Designing a minibinder against a Nautiliaceae periplasmic protein

The site on this periplasmic protein from Nautiliaceae poses a problem of mixed chemistry. Its strands present leucines and isoleucines among threonines, a glutamine and several basic residues, so a binder must cover hydrocarbon without stranding polar groups that would otherwise bond to water.

The target sequence is: MNKFFILFFPLFLFAEFWNFPHTIELKKDETINFDVYYLKKVYPLKLRWTLFINDILTVLYRYDDFPRQITLYKDPPLNTFKIPIAKIPEKYPYFYIEFKDFNGKIATFDIYLKNGAGVKVDYKGKK

The starting minibinder, 63 residues long, is: ETYEELAKRAIQAVAEAGGLPIKIERFIEDDPADFDIENPKADRLIVYYKDKNGIQPLYFDVN

Computed backbone of the complex, before any changes:
């Protein structure tokens, strides 16, 4: 007699727009995901780290169709990198990311949004 | 050999050579947009490192 359970879930999408600076904590192989809105376009951003060895953190990220591999140290000046949001010449928006700490399991980053007028960043979660 | 195993081997080799790795690039035989950072494939890595002679490349092929 239980022919139909019609489950009507109206889809309420909760956008979680981040303010900057923001702290990111990632376990090994955990990917953090964002949708970056700029000038009426949406650009996916994914970021993860793969290993920490010889005081070197290996990070993989993909912004739009552009994957990158980077190497970071805990100590300045090699603890930071930029991710350009646009390639507009003078005051282009970009992320500025600082590797802050590694405790053996979790890598901690501070992420800054520079020249971010007109940029919205929707946090999509961790995989 | 996985991407992680290749990357580990490359970093260790640079450290053994007394270098400071500053950048890792994947040498691309395929379209760069096909690189899946969640399931990375290991073909070849280029490790740029700094030593007393400046910035040097080392190439590491997958085993």
């Amino acid at each position: 007699m239980n022919k139909f359970f019609i489950l009507f879930f109206p889809l309420f999408l909760f956008a979680e727009f981040w303010n900057f600076p923001h702290t990111i904590e990632l376990k090994k192989d955990e990917t953090i995901n964002f949708d970056v809105y700029y000038l009426k376009k949406v650009y996916p951003l994914k970021l993860r780290w793969t290993l920490f060895i010889n005081d070197i953190l290996t990070v993989l990220y993909r912004y739009d169709d552009f994957p990158r591999q980077i190497t970071l140290y805990k100590d300045p000046p090699l603890n930071t990198f930029k991710i350009p949001i646009a390639k507009i010449p003078e005051k282009y928006p970009y992320f500025y990311i600082e590797f802050k700490d590694f405790n053996g399991k979790i890598a901690t980053f501070d992420i800054y949004l520079k020249n971010g007028a007109g940029v919205k960043v929707d946090y999509k979660g961790k995989k | 050999e996985t991407y992680e195993e290749l990357a580990k081997r490359a970093i260790q080799a640079v450290a053994e050579a007394g270098g400071l790795p500053i950048k890792i690039e994947r040498f691309i035989e395929d379209d760069p947009a096909d690189f899946d950072i969640e399931n990375p494939k290991a073909d070849r890595l280029i490790v740029y490192y700094k030593d007393k002679n400046g910035i040097q490349p080392l190439y590491f092929d997958v085993n």

All structures and binding effects here are computed estimates that only experiments could confirm. Each round modifies the parent sequence, meaning the best design so far, and is compared with it.

Round 1 makes E4D/L20K/I24K. Glu4, in the binder's first helix, forms a salt bridge with target Lys28. On the binder's first strand, Leu20 rests against target Tyr73 and Leu78, while Ile24 grazes target Thr58, Gln69 and Thr71. The combination is likely a major setback for predicted binding, and the parent stands. No reliable complex emerges. Shortening the acid or charging two hydrophobic positions could be responsible, but the effects cannot be separated.

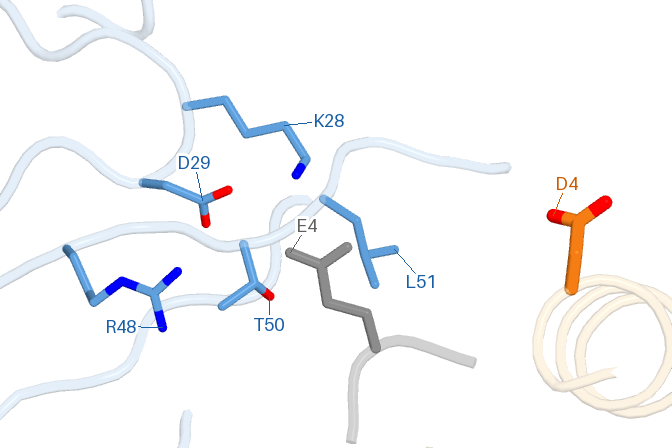
E4D laid onto the parent's pose, with the old side chain gray, the new one orange and target residues, including Lys28 and Arg48, blue. These views use one predicted model apiece and draw its polar contacts as dashes; some don't hold up in repeat predictions, and the text doesn't count them.

Round 2 makes I11W, replacing a helix residue that sits against target Ile53 and Ile56. In modelled binding, this makes the binder far inferior to the parent. The variant has no dependable pose, and I suspect the indole is too large for the space beside the two isoleucines.

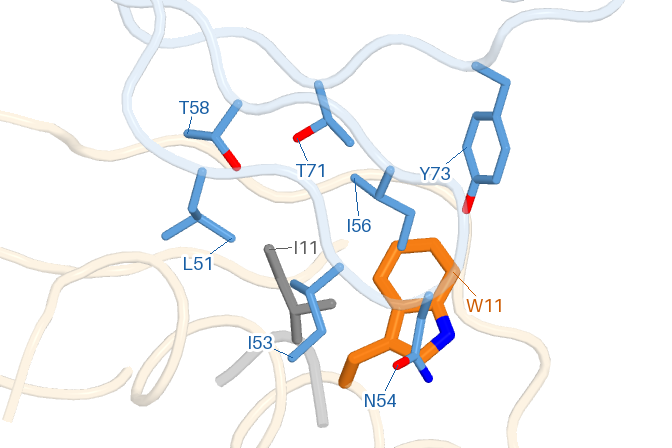
I11W laid onto the parent's pose near target Ile53, Asn54 and Ile56.

Round 3 makes K8W, one helical turn earlier, where binder Lys8 leans on target Ile53. The computed interaction loses much of its strength, and the binder's placement becomes uncertain. Lysine can offer a flexible stretch of hydrocarbon while leaving its charge in water, which a rigid ring probably cannot imitate.

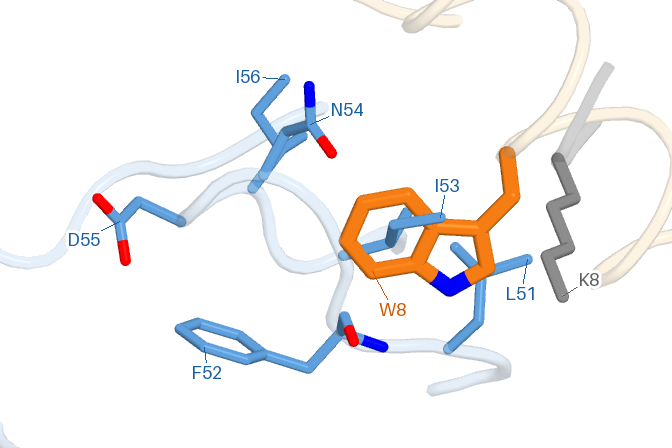
K8W overlaid on the parent's pose beside target Phe52, Ile53 and Asn54.

Round 4 makes I11Y, again at the helix contact with target Ile53 and Ile56. This binder is expected to bind far less avidly than the parent. It settles into no convincing pose. Tyrosine is smaller than tryptophan, but may still be too long and flat to stand in for isoleucine.

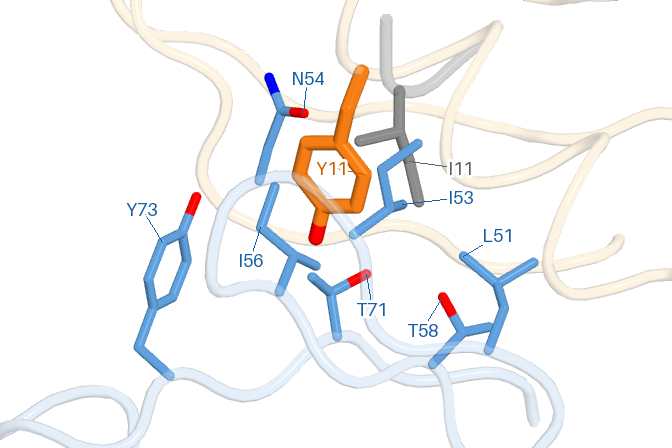
I11Y overlaid on the parent's pose near target Ile53, Ile56 and Tyr73.

Round 5 makes I11F/I37E/E38Q, pairing that same helix contact with two binder loop positions. Ile37 lies against target Lys46, Arg48, Leu60, Tyr61 and Arg62, with a backbone hydrogen bond to Arg48, and Glu38 touches target Thr31. In the prediction, the set seems to hurt binding badly. There is no trustworthy structure to apportion blame, although an acid placed near those basic residues evidently does not rescue the combination.

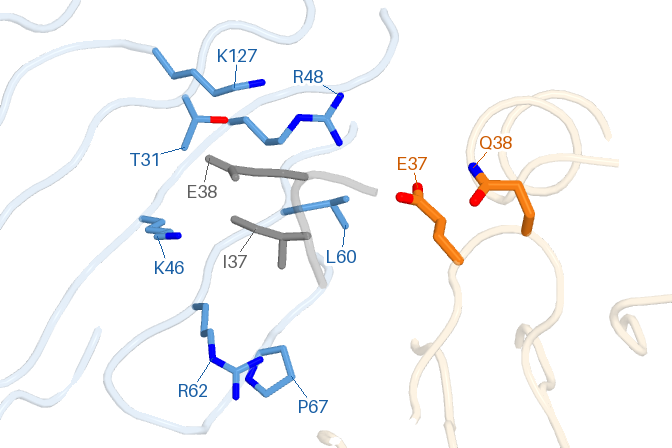
I37E/E38Q laid onto the parent's pose among target Thr31, Lys46, Arg48 and Arg62.

Round 6 makes A7E/K23P/I37P. Binder Ala7, in the helix, brushes target Leu51, binder Lys23, in the first strand, brushes target Thr71, and Ile37 makes the broad loop contact just described. The computed verdict is a heavy loss, with no well-defined complex. Proline removes a backbone hydrogen-bond donor and could distort the strand or loop, while the glutamate might put charge against leucine.

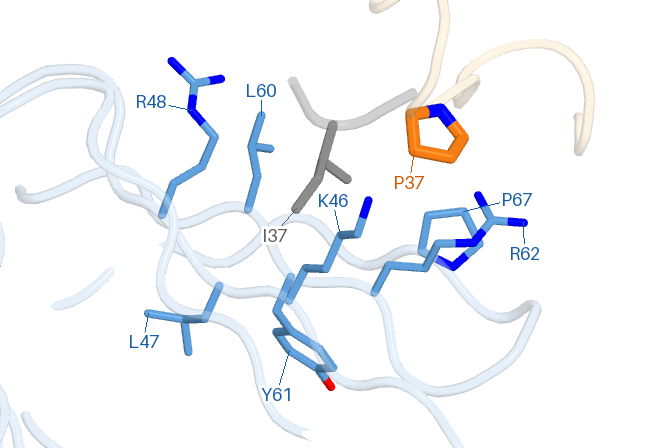
I37P laid onto the parent's pose near target Lys46, Leu60 and Tyr61.

Round 7 makes Q12W/P32L/A33D. The binder's helical Gln12 contacts target Ile53. In the binder loop, Pro32 skims target Arg62 and Pro67, and Ala33 makes a backbone hydrogen bond to that arginine. Together these are predicted to be a severe setback. No credible pose remains, so the contacts cannot identify the cause.

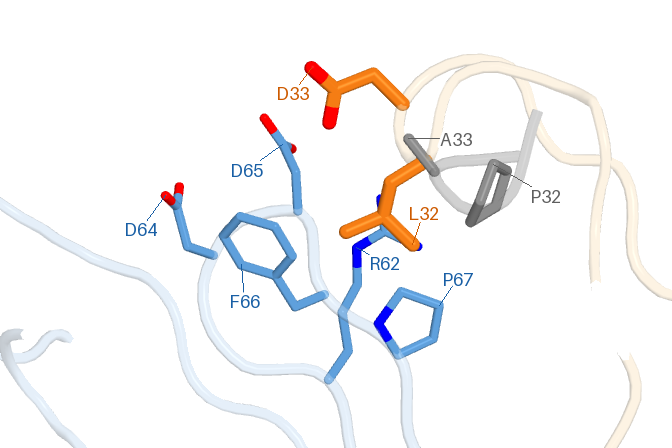
P32L/A33D overlaid on the parent's pose beside target Arg62, Asp65 and Pro67.

Round 8 makes E4K, reversing the charge of the helix residue paired with target Lys28. For predicted binding, this leaves the binder far inferior to the parent. Repulsion from target Lys28 and nearby Arg48 is a plausible reason, though there is no reliable pose to check.

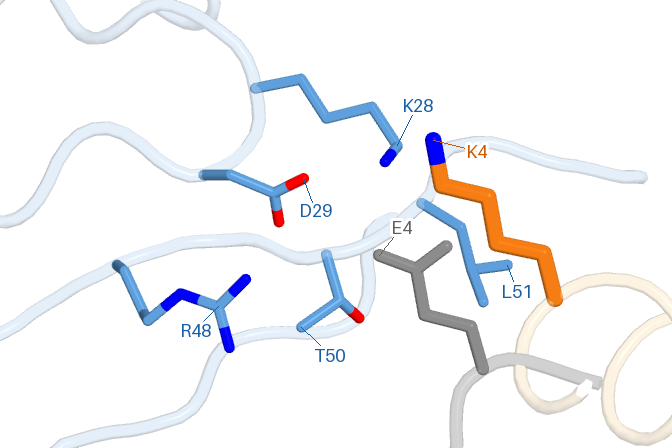
E4K laid onto the parent's pose near target Lys28, Asp29 and Arg48.

Round 9 makes Y3S. Binder Tyr3, near the start of the helix, covers target Leu60 and Gln69 and hydrogen-bonds to the latter. The modelled interaction weakens sharply, and no clear docking arrangement survives. Serine keeps a hydroxyl but presumably lacks both the reach and the packing surface of the ring.

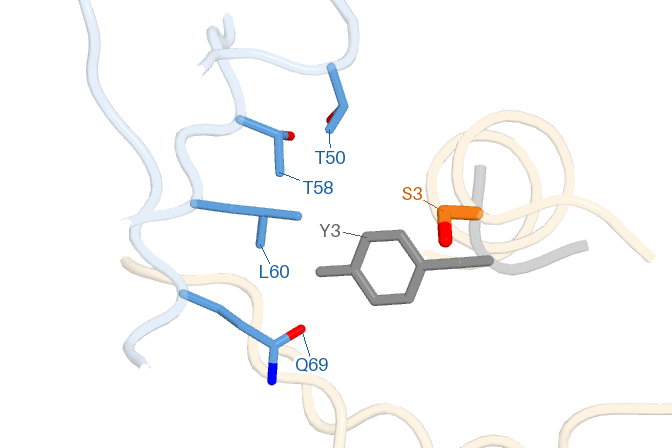
Y3S overlaid on the parent's pose near target Leu60 and Gln69.

Round 10 makes K8F at the helix lysine that meets target Ile53. This binder is expected to bind much less avidly than the parent, which is still the starting design. Its pose is unresolved, as with tryptophan, suggesting that this position either accommodates rings poorly or benefits from its charge.

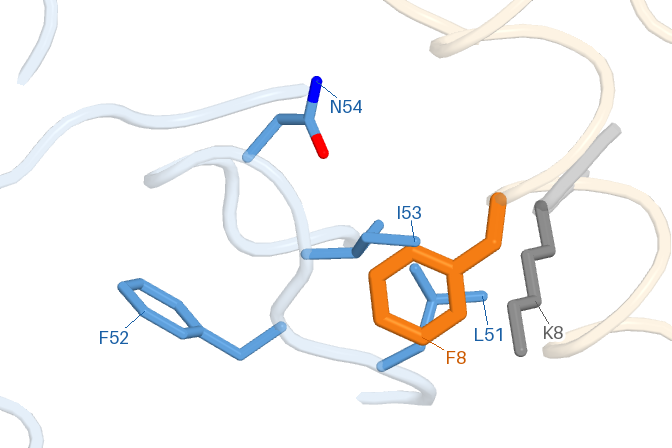
K8F laid onto the parent's pose beside target Phe52 and Ile53.

Round 11 makes A15L/R26Y/L58K. In the binder, helical Ala15 just reaches target Asn54, first-strand Arg26 just reaches target Gln69, and third-strand Leu58 has no persistent target contact. The set seems to help predicted binding greatly and becomes the parent sequence.

Tyr26 now lies against target Leu60 and Gln69, with a backbone hydrogen bond to Gln69, whereas Leu15 remains marginal and Lys58 stays out of contact. Binder Tyr3 and Ala7 gain packing against target Leu51. The backbone bond to target Tyr73 passes from binder Pro21 to Ile22, and Pro21 loses its packing against target Ile56. The tyrosine looks like the main contributor, but this round alone cannot establish that.

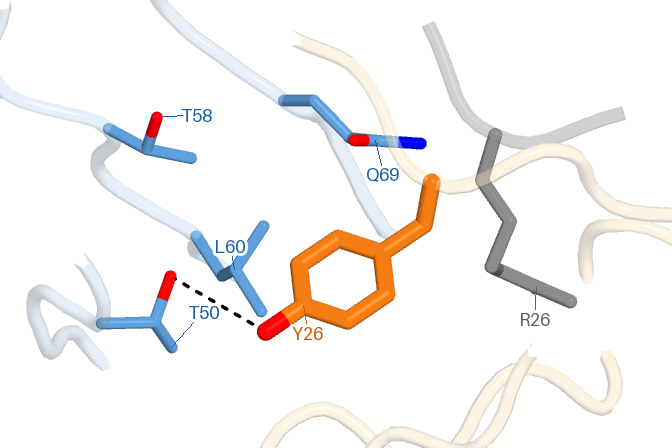
R26Y near target Leu60 and Gln69, with the old binder laid onto the new pose.

Round 12 makes F35L/I37L/E38G in the binder loop. Phe35 contacts target Leu60 and Pro67, with a backbone bond to Arg62. Ile37 contacts target Lys46, Leu60 and Tyr61, Glu38 touches target Thr31 and pairs with Lys46, and both make backbone bonds to target Arg48. The computed verdict is a large loss. Both leucines retain only target Leu60, and Gly38 keeps only its backbone bond. A new backbone bond from binder Ile24 to target Thr58 does not compensate. The loop probably depends on shape and charge as well as hydrophobicity.

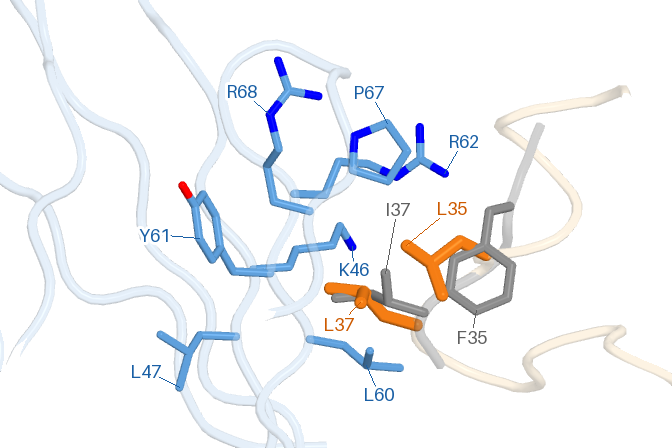
F35L/I37L among target Lys46, Leu60, Tyr61, Arg62 and Pro67.

Round 13 makes Y26R alone, removing the ring that lies on target Leu60 and Gln69. This is likely a setback for modelled binding, so tyrosine stays. Arg26 only grazes target Pro67 and Gln69. Binder Tyr3 returns to target Leu60 and Gln69, while the helix loses packing against target Leu51 and Asn54. This isolates a benefit from Tyr26, which seems to help seat the helix as well as making its own contacts.

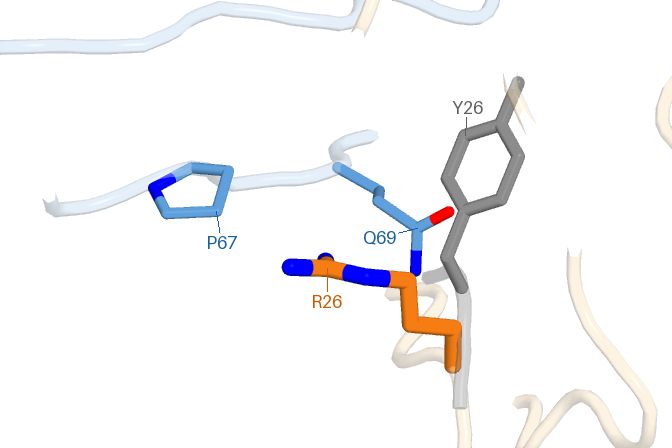
Y26R beside target Pro67 and Gln69, with the old binder laid onto the new pose.

Round 14 makes I22L/E38D/P40G. Binder Ile22 supplies the strand's backbone bond to target Tyr73. In the loop, Glu38 engages target Thr31, Lys46 and Arg48, and Pro40 rests on target Leu60. In predicted binding, the variant is far inferior to the parent. Leu22 preserves the backbone bond and binder Ile24 gains one to target Thr58, but Asp38 keeps only the salt bridge and Gly40 merely brushes target Arg48. Lost packing and a floppier loop are likely causes, although no substitution is isolated.

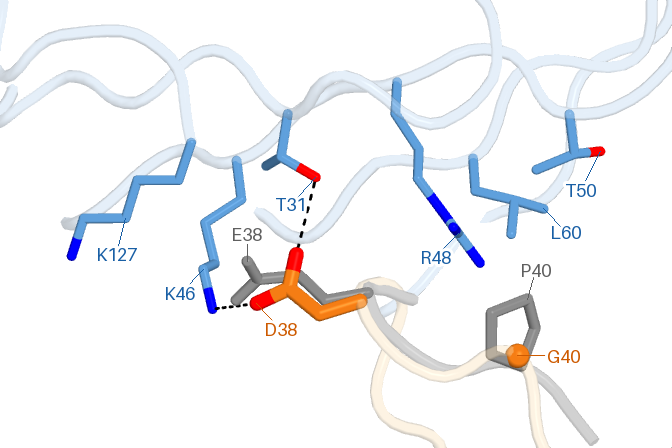
E38D/P40G near target Thr31, Lys46, Arg48 and Leu60.

Round 15 makes P40L at the loop proline that touches target Leu60. The computed interaction gains strength over the parent, and the substitution is carried forward. Leu40 reaches both Thr50 and Leu60 of the target, and binder Phe35 adds contact with target Gln69. The longer aliphatic side chain probably fills this patch better.

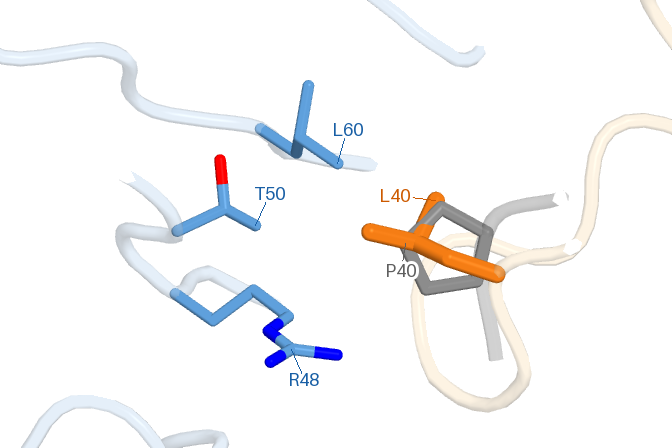
P40L beside target Arg48, Thr50 and Leu60.

Round 16 makes K41D at a binder loop position with no lasting target contact. This binder is expected to bind more avidly than the parent and replaces it. Asp41 makes no lasting contact either, and the salt bridge from binder Glu4 to target Lys28 disappears, so the contacts do not explain the gain. Longer-range attraction to the site's basic residues is one possibility.

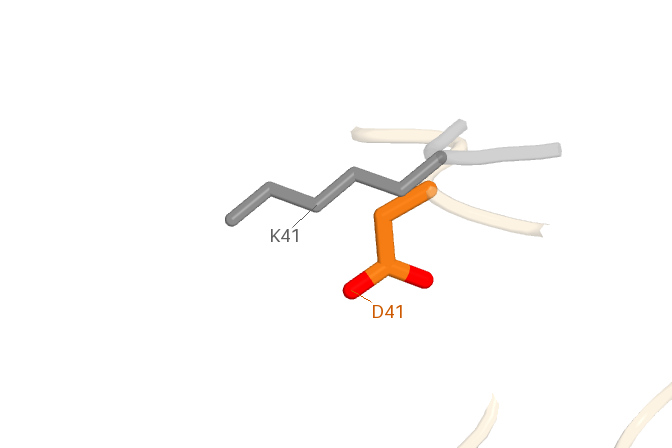
K41D, with no target residue close enough to be drawn.

Round 17 makes P21I/Y26R/L40I. Binder Pro21, in the first strand, lightly touches target Asn54 and Ile56. Tyr26 by now contacts target Thr50, Leu51, Leu60 and Gln69, with a hydrogen bond to Thr50 and a backbone bond to Gln69, and Leu40 rests on target Leu60. The set seems to hurt predicted binding severely and is dropped.

Ile21 gains packing against target Ile56 and takes over the backbone bond to target Tyr73, Ile40 keeps the contact with Leu60, and Arg26 retains only its backbone bond. Other strand contacts rearrange, and binder Glu4 recovers its salt bridge. Loss of the ring probably contributes, as in round 13, though the other substitutions may add to the cost.

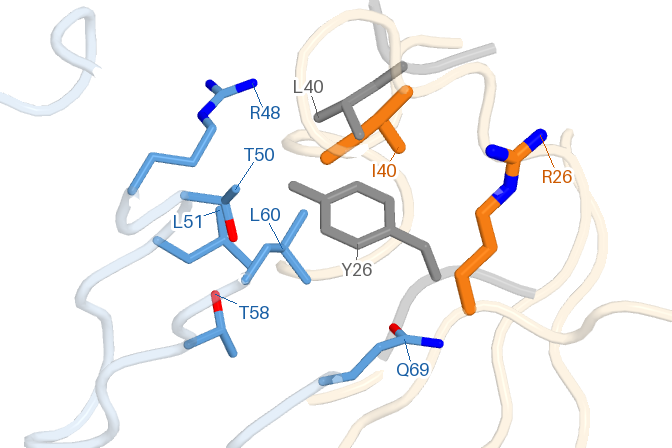
Y26R/L40I among target Thr50, Leu51, Leu60 and Gln69.

The best design is the round 16 variant, which carries A15L/R26Y/P40L/K41D/L58K and is predicted to bind far better than the start.

Its sequence is: ETYEELAKRAIQAVLEAGGLPIKIEYFIEDDPADFDIENLDADRLIVYYKDKNGIQPKYFDVN

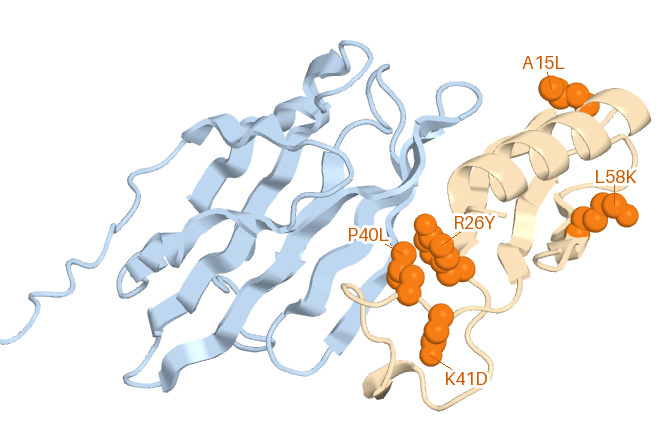
The final complex, with the target pale blue, the binder pale orange and side chains that differ from the start as orange spheres.

The predictions favor a binder that covers the surface around target Leu60. Tyrosine at binder position 26 has the clearest support, offering a ring for packing and a hydrogen bond to target Thr50. Leucine beats proline at 40, and aspartate beats lysine at 41 for reasons that remain uncertain. The loop does best with aromatic Phe35, branched Ile37 and a full-length glutamate at 38 facing target Lys46, although these are only varied in combinations. Backbone hydrogen bonds from the binder's first strand and loop brace that packing.

On the binder helix, the predictions favor keeping small Ala7 against target Leu51, and flexible Lys8 and aliphatic Ile11 against target Ile53. They disfavor aromatic rings at binder positions 8 and 11, serine at 3, lysine at 4, arginine at 26, and combinations that trim the loop's contacting side chains.